Fitting a nanobody to a staphylococcal toxin domain

A surface of exposed backbone, polar side chains and hydrophobic patches poses a double problem: a binder must cover the greasy parts while replacing the hydrogen bonds that polar groups make with water. Here that surface belongs to a bacterial toxin 50 domain-containing protein from Staphylococcus. All structures and binding changes below are computed predictions, not observations.

Target sequence: MKGKQTPSYTLLKNDELNKMLNQKFGTGRLIIENERKWKNKEIINFGQIIGKYYIDGKFIETKWGTVHYSKTGSHIIPNGKEGK

Starting nanobody: QVQLVESGGGVVQPGRSLRLSCAASGSNFRLNGAGWYRQAPGKQRELVASINFNTGSTNYADSVKGRFTISRDNSKNTMYLQMNSLKPEDTAVYYCYAFVNYSGGPYPGFLRLYWGQGTQVTVSS

Computed backbone of the complex, before any changes:
């Protein structure tokens, strides 16, 4: 039931995701408000399938994810190309 | 905290090159990633190039691939943007940015983003 709010899911173990994130963080598109305010999110093309996202009744494999940075760590939400 | 200072901008003719520098200074910091955005008059900032300092992984906008190269000096907190074969559409203010990871672990978590004040690049006859 929890998947209704964020139905996408990762296909890789956390250690693999952390390794890829360490290689790619800061290279994606920053989510910035009003030209200066970074929203602590970054959209990254990881270059390999990292998970699936849900659209139009289907789960679709993706190389793309939005990284959410926080004081306690970060997590990756798989999504469509360029964060769609 | 951390301050970023860009240099190397100027006025050049089409087809020429410029090298931008971005120097980071401050205390108790480690850069984990950096890059360049640019903003032309009347447009929003757009990503130009980025580099992950941990691995050297890079990313480029399609409009600059093959012409621009981002790099860093491993002995300094400085990164560079080599801009070759410049075109009038490259005219913009170029802003460097950098991430500082305060998490302490090998995994990025608590990041701060810093911006430079910008350096003008003008490509005109």

Numbering is sequential along each chain, not by an antibody scheme. Each trial mutates the parent, the best nanobody so far, so mutated residues are the binder's and their contact partners are the target's.

Trial 1 is Gly33Pro/Asn59Asp. Gly33, in the CDR1 loop, has no steady contact, while Asn59 in CDR2 touches target Thr27 and hydrogen-bonds to its backbone. The pair ranks lower. No reliable pose emerges, but proline may strain the backbone, and aspartate cannot donate a hydrogen bond as asparagine can.

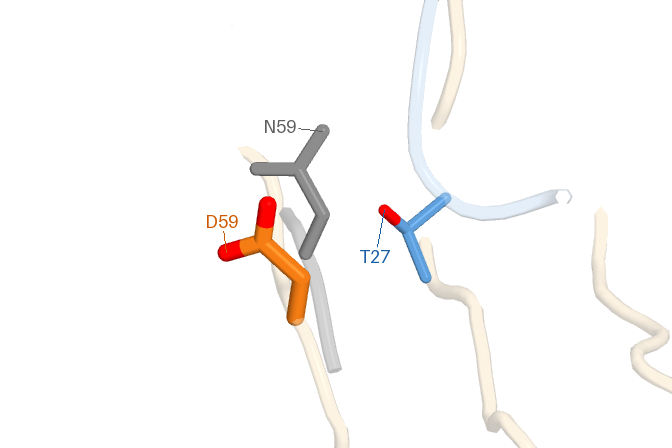
Asn59Asp beside target Thr27, with the old side chain gray, the new one orange and the target blue. In every panel, a dashed line is a polar contact in that particular model; the text follows the consensus of the predictions, so the two can differ.

Trial 2 makes Asn59Asp/Phe110Arg/Leu111Asp. Asn59 holds target Thr27; in CDR3, Phe110 meets target Lys71, and Leu111 lies against Phe25, Trp38 and Tyr69. Predicted affinity decreases. The new contacts are uncertain, though placing a carboxylate among aromatic rings is probably costly.

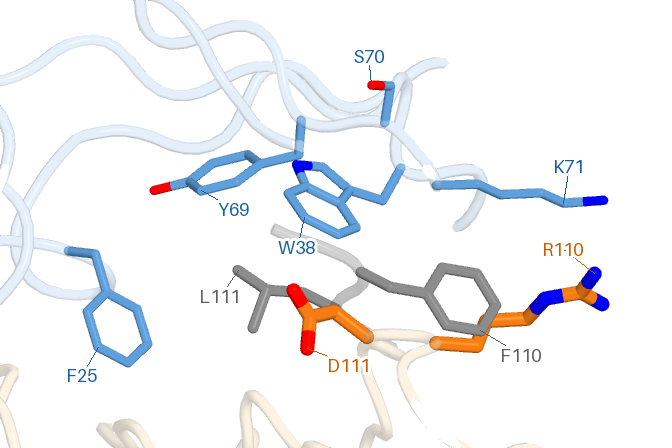
Leu111Asp and Phe110Arg, overlaid on the parent's pose, near target Phe25, Trp38, Tyr69 and Lys71.

Trial 3 is Asn52Ser/Pro108Glu/Leu113Trp. Asn52 in CDR2 hydrogen-bonds to the target backbone at Asn22, Gln23 and Phe25. In CDR3, Pro108 covers target Leu21, Asn22 and Phe25, and Leu113 touches Leu30 and Trp38. The variant badly underperforms in silico. Without a dependable pose, serine's shorter reach, glutamate's charge and tryptophan's bulk are all suspects.

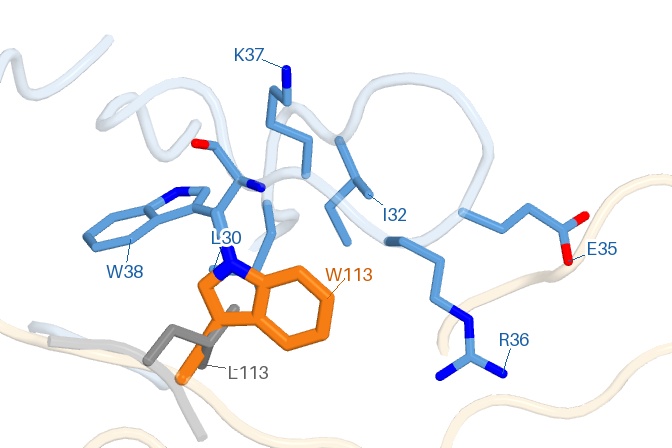
Leu113Trp near target Leu30, Ile32 and Trp38.

Trial 4 is Thr55Ser, at a CDR2 residue that touches target Gln23 and hydrogen-bonds to its backbone. Predicted affinity increases, and this becomes the parent. Serine keeps both interactions, while binder Gln39 loses its bond to target Glu35. Threonine's methyl group seems dispensable, but the contacts do not explain the gain.

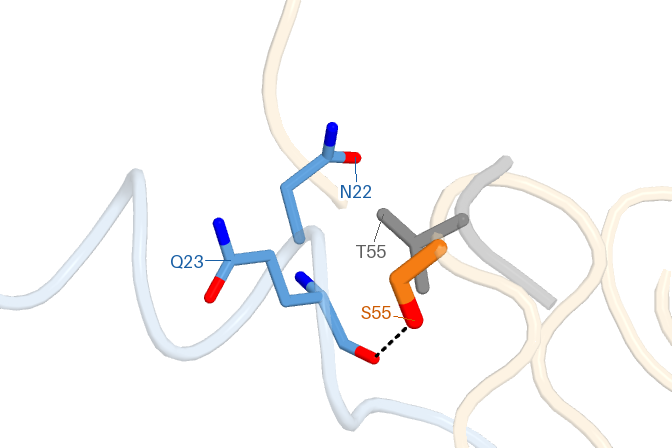
Thr55Ser beside target Asn22 and Gln23.

Trial 5 changes CDR3 with Tyr97Val/Phe99Pro/Phe110Trp. Tyr97 bonds to the backbone of target Gly26 and touches Leu30, Phe99 covers Gly26, Leu30 and Trp38, and Phe110 contacts Ser70 and Lys71. The set is predicted to be severely damaging. It cannot be placed reliably, but removing the rings over target Leu30 plausibly hollows out the interface.

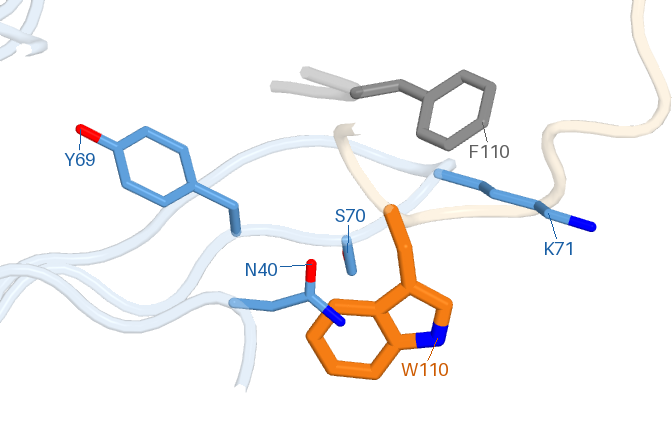
Phe110Trp, overlaid on the parent's pose, near target Tyr69, Ser70 and Lys71.

Trial 6, Asn59Leu/Phe99Ile, replaces the amide bonded to target Thr27 and the ring over Gly26, Leu30 and Trp38. It ranks lower, with no trustworthy pose. Leucine's side chain cannot hydrogen-bond, and branched isoleucine may fit less well than a flat ring.

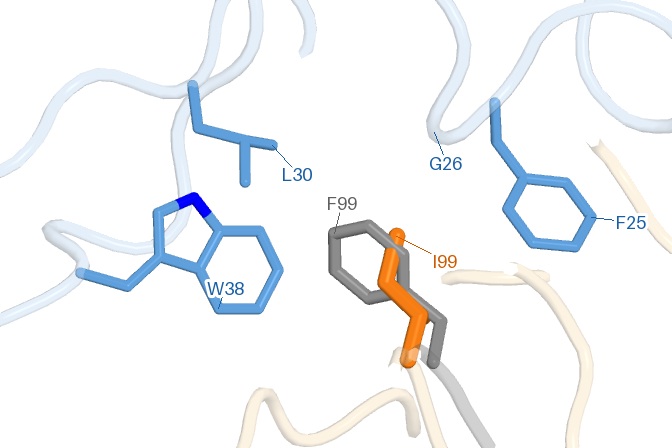
Phe99Ile near target Phe25, Gly26, Leu30 and Trp38.

Trial 7 is Ser57Phe/Gly109Lys. Ser57 in CDR2 only grazes target Gln23, Lys24 and Thr27, while Gly109 in CDR3 shares a backbone hydrogen bond with Ser70. The pair strongly outperforms the parent in silico and is carried forward. Phe57 rests on target Lys24 and Thr27, Lys109 meets Gly73, and binder Pro108 gains contact with Tyr69. Either larger side chain may help by covering underused surface.

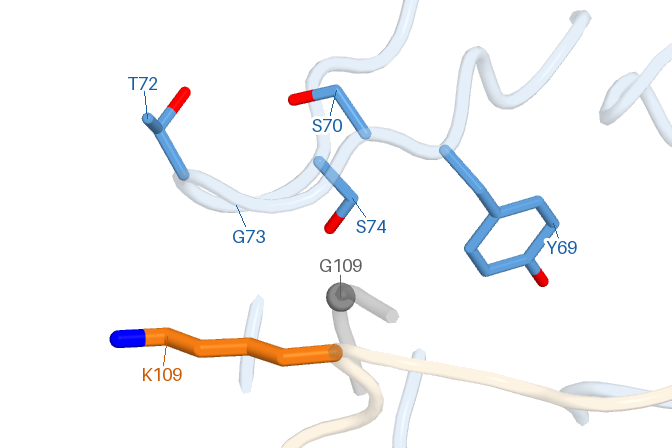
Gly109Lys near target Tyr69, Ser70, Thr72 and Gly73.

Trial 8, Ser55Gly, removes the side chain bonded to the backbone of target Gln23. Predicted affinity decreases. Glycine hardly reaches Gln23, suggesting that the hydroxyl matters, although extra loop flexibility could also contribute.

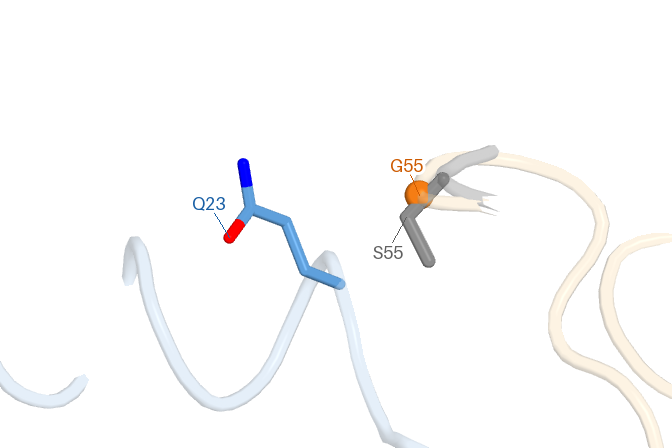
Ser55Gly beside target Gln23.

Trial 9 is Asn52Leu/Phe57Val. In this parent, Asn52 bonds to the backbone of target Asn22 and Phe25, and Phe57 covers Lys24 and Thr27. The variant ranks far lower. Its pose is unresolved, but leucine would leave those backbone groups without their partner, and valine offers less surface than phenylalanine.

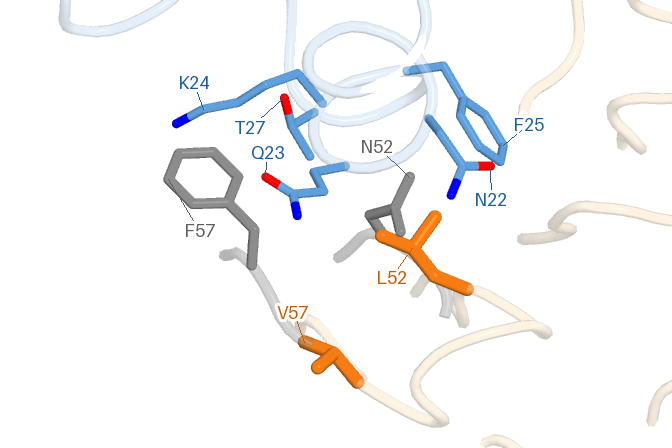
Asn52Leu and Phe57Val near target Asn22, Gln23, Lys24, Phe25 and Thr27.

Trial 10 makes Ser50Ala/Tyr107Phe/Phe110Val. Ser50 in CDR2 bonds to the backbone of target Thr27, Tyr107 in CDR3 touches Asn18, and Phe110 touches Lys71. The combination is predicted to be advantageous and becomes the parent. Ala50 still touches target Thr27 without the bond, Val110 meets Tyr69 as binder Pro108 leaves it, and binder Lys109 adds Lys71 and Thr72. Phe107 lies along the target helix at Asn14, Leu17 and Asn18, its backbone bonding to Asn18 and Ser74. Losing the hydroxyl may let this ring settle closer, though no mutation is tested alone.

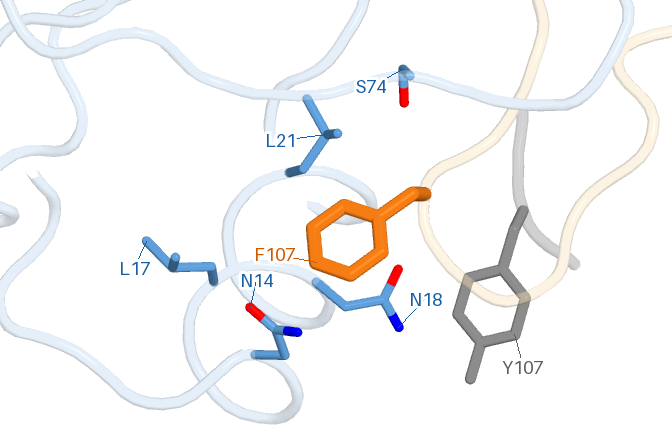
Tyr107Phe, with the old binder overlaid on the new pose, near target Asn14, Leu17, Asn18 and Ser74.

Trial 11, Ala50Ser/Lys109Gly/Val110Phe, restores starting residues where Ala50 touches target Thr27, Lys109 spans Lys71 to Gly73, and Val110 meets Tyr69. It underperforms in silico. Ser50 regains its bond and Phe110 returns to target Lys71, but Gly109 merely brushes Ser70. Binder Phe107 trades target Asn14 and Leu17 for Phe25, so its seat on the helix probably depends on its loop neighbors.

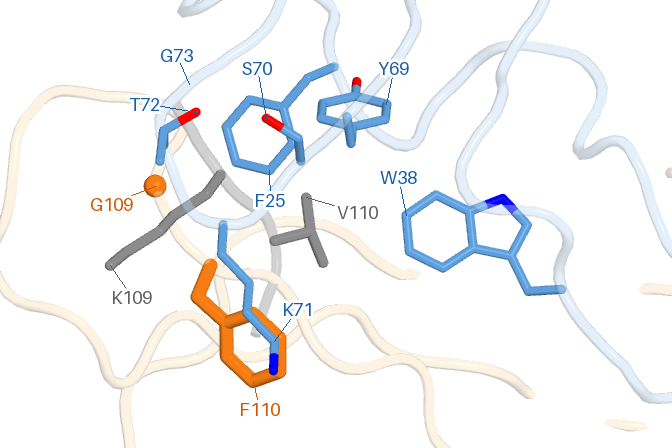
Lys109Gly and Val110Phe near target Tyr69, Ser70, Lys71, Thr72 and Gly73.

Trial 12 is Asn52Pro/Phe57Leu/Phe107Tyr. Asn52 bonds to the target backbone around Gln23, Phe57 covers Lys24 and Thr27, and Phe107 lies on the helix. Predicted affinity decreases sharply. Pro52 touches target Thr27 without hydrogen bonding, Leu57 has no stable contact, and Tyr107 sits at Asn18 and Lys19. Binder Lys109 also loses target Lys71 and Thr72, so both loops appear to loosen.

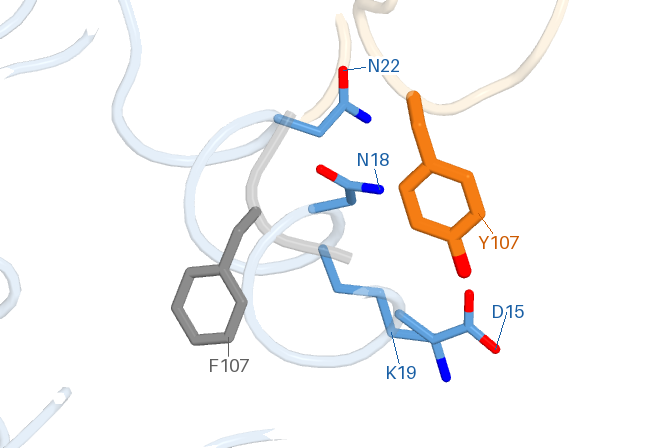
Phe107Tyr, with the old binder overlaid on the new pose, near target Asn18 and Lys19.

Trial 13, Asn52Ile/Val110Ile, changes the amide bonded to target Asn22, Gln23 and Phe25 and the valine against Tyr69. It ranks far lower and yields no credible pose. Losing the amide's hydrogen bonds is a likely cost, though crowding at binder position 110 cannot be excluded.

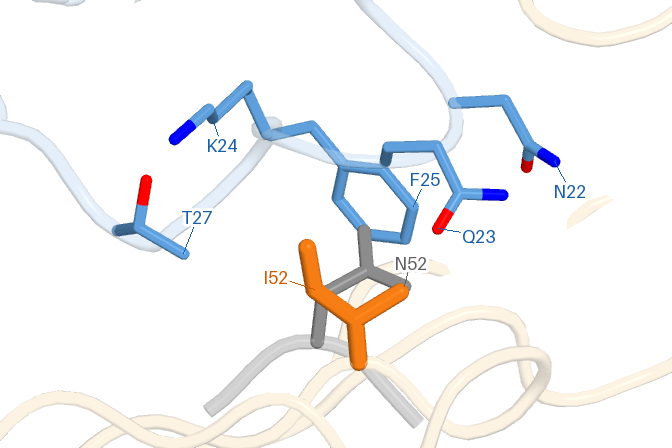
Asn52Ile near target Asn22, Gln23 and Phe25.

Trial 14 is Ser55Thr/Tyr102Leu/Gly105His. Ser55 bonds to target Gln23; in CDR3, Tyr102 and the Gly105 backbone bond to target Asn22, and Tyr102 also touches Phe25. These mutations are predicted to be very damaging. The pose shifts, Thr55 touches Gln23 without bonding, Leu102 and His105 find no steady partners, and binder Phe107 leaves target Asn14 and Leu17. The lost bonds may have helped position the loops.

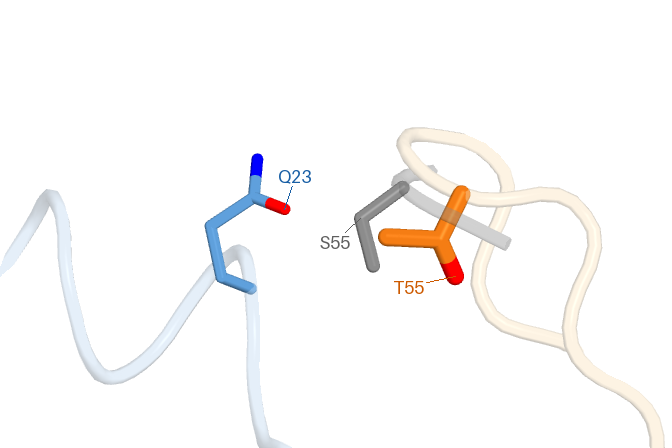
Ser55Thr beside target Gln23.

Trial 15, Tyr97Trp, enlarges the ring that touches target Leu30 and bonds to the Gly26 backbone. It greatly underperforms in silico. Tryptophan still reaches Leu30, but the bond disappears and the nanobody adopts a different pose. This position apparently needs tyrosine's hydroxyl, its smaller size, or both.

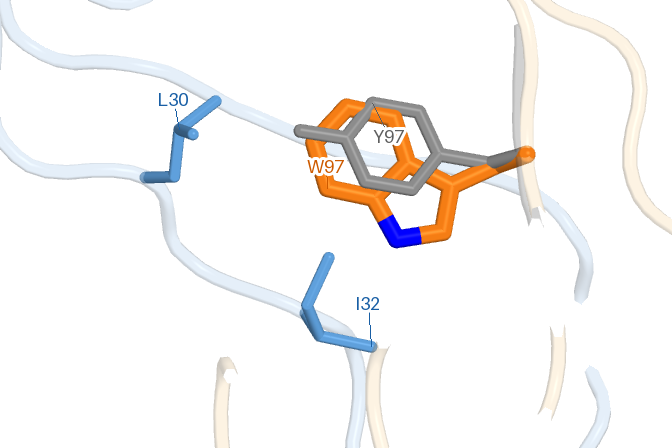
Tyr97Trp, with the old binder overlaid on the new pose, near target Leu30 and Ile32.

Trial 16 is Ile51Tyr/Phe57Arg/Val110Glu. Ile51 in CDR2 skims target Thr27, Phe57 covers Lys24 and Thr27, and Val110 meets Tyr69. Predicted affinity decreases steeply. Tyr51 remains peripheral, Arg57 touches target Gln23 close to Lys24, Glu110 turns to Lys71, and binder Phe107 loses Asn14 and Leu17. Repulsion between arginine and target Lys24 may compound the lost hydrophobic contacts.

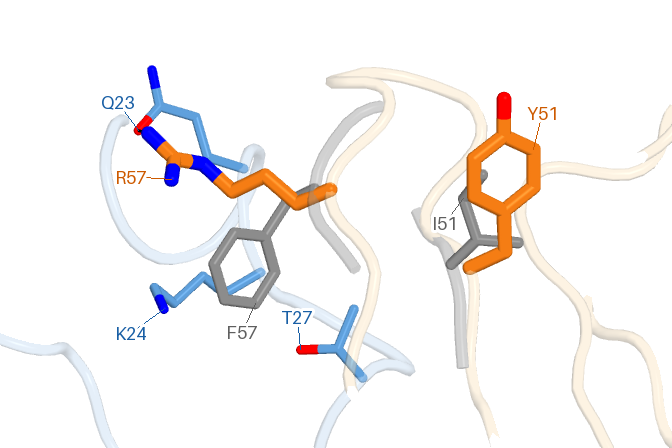
Phe57Arg and Ile51Tyr near target Gln23, Lys24 and Thr27.

The best design comes from trial 10 and carries Ser50Ala/Thr55Ser/Ser57Phe/Tyr107Phe/Gly109Lys/Phe110Val. It ranks far higher than the start, and its interface is predicted with confidence.

Final nanobody: QVQLVESGGGVVQPGRSLRLSCAASGSNFRLNGAGWYRQAPGKQRELVAAINFNSGFTNYADSVKGRFTISRDNSKNTMYLQMNSLKPEDTAVYYCYAFVNYSGGPFPKVLRLYWGQGTQVTVSS

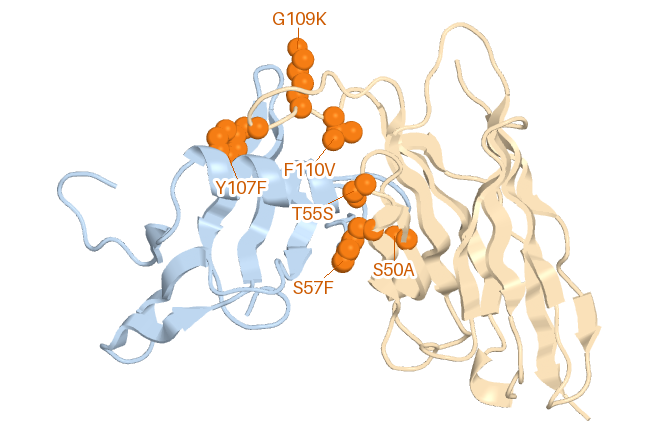
The final complex, with the target pale blue, the binder pale orange and side chains that differ from the start as orange spheres.

The predictions favor a binder that offers hydrogen bonds to the target backbone between Asn22 and Thr27, through Asn52, Ser55, Asn59 and Tyr97. Single mutations support a small hydroxyl side chain at 55 and tyrosine over tryptophan at 97. Every variant lacking Asn52 ranks far lower, although each carries other changes.

Around these bonds, the combined mutations point to close packing: binder Phe57 over target Lys24 and Thr27, binder Phe99 and Leu113 over target Leu30 and Trp38, and binder Phe107 on the helix, supported by its neighbors Pro108, Lys109 and a compact Val110. Binder Tyr102 and Gly105 also appear worth keeping beside target Asn22. The predictions disfavor replacing the bonding asparagines with hydrophobic residues, putting acids against the aromatic patch, and bringing positive charge close to target Lys24.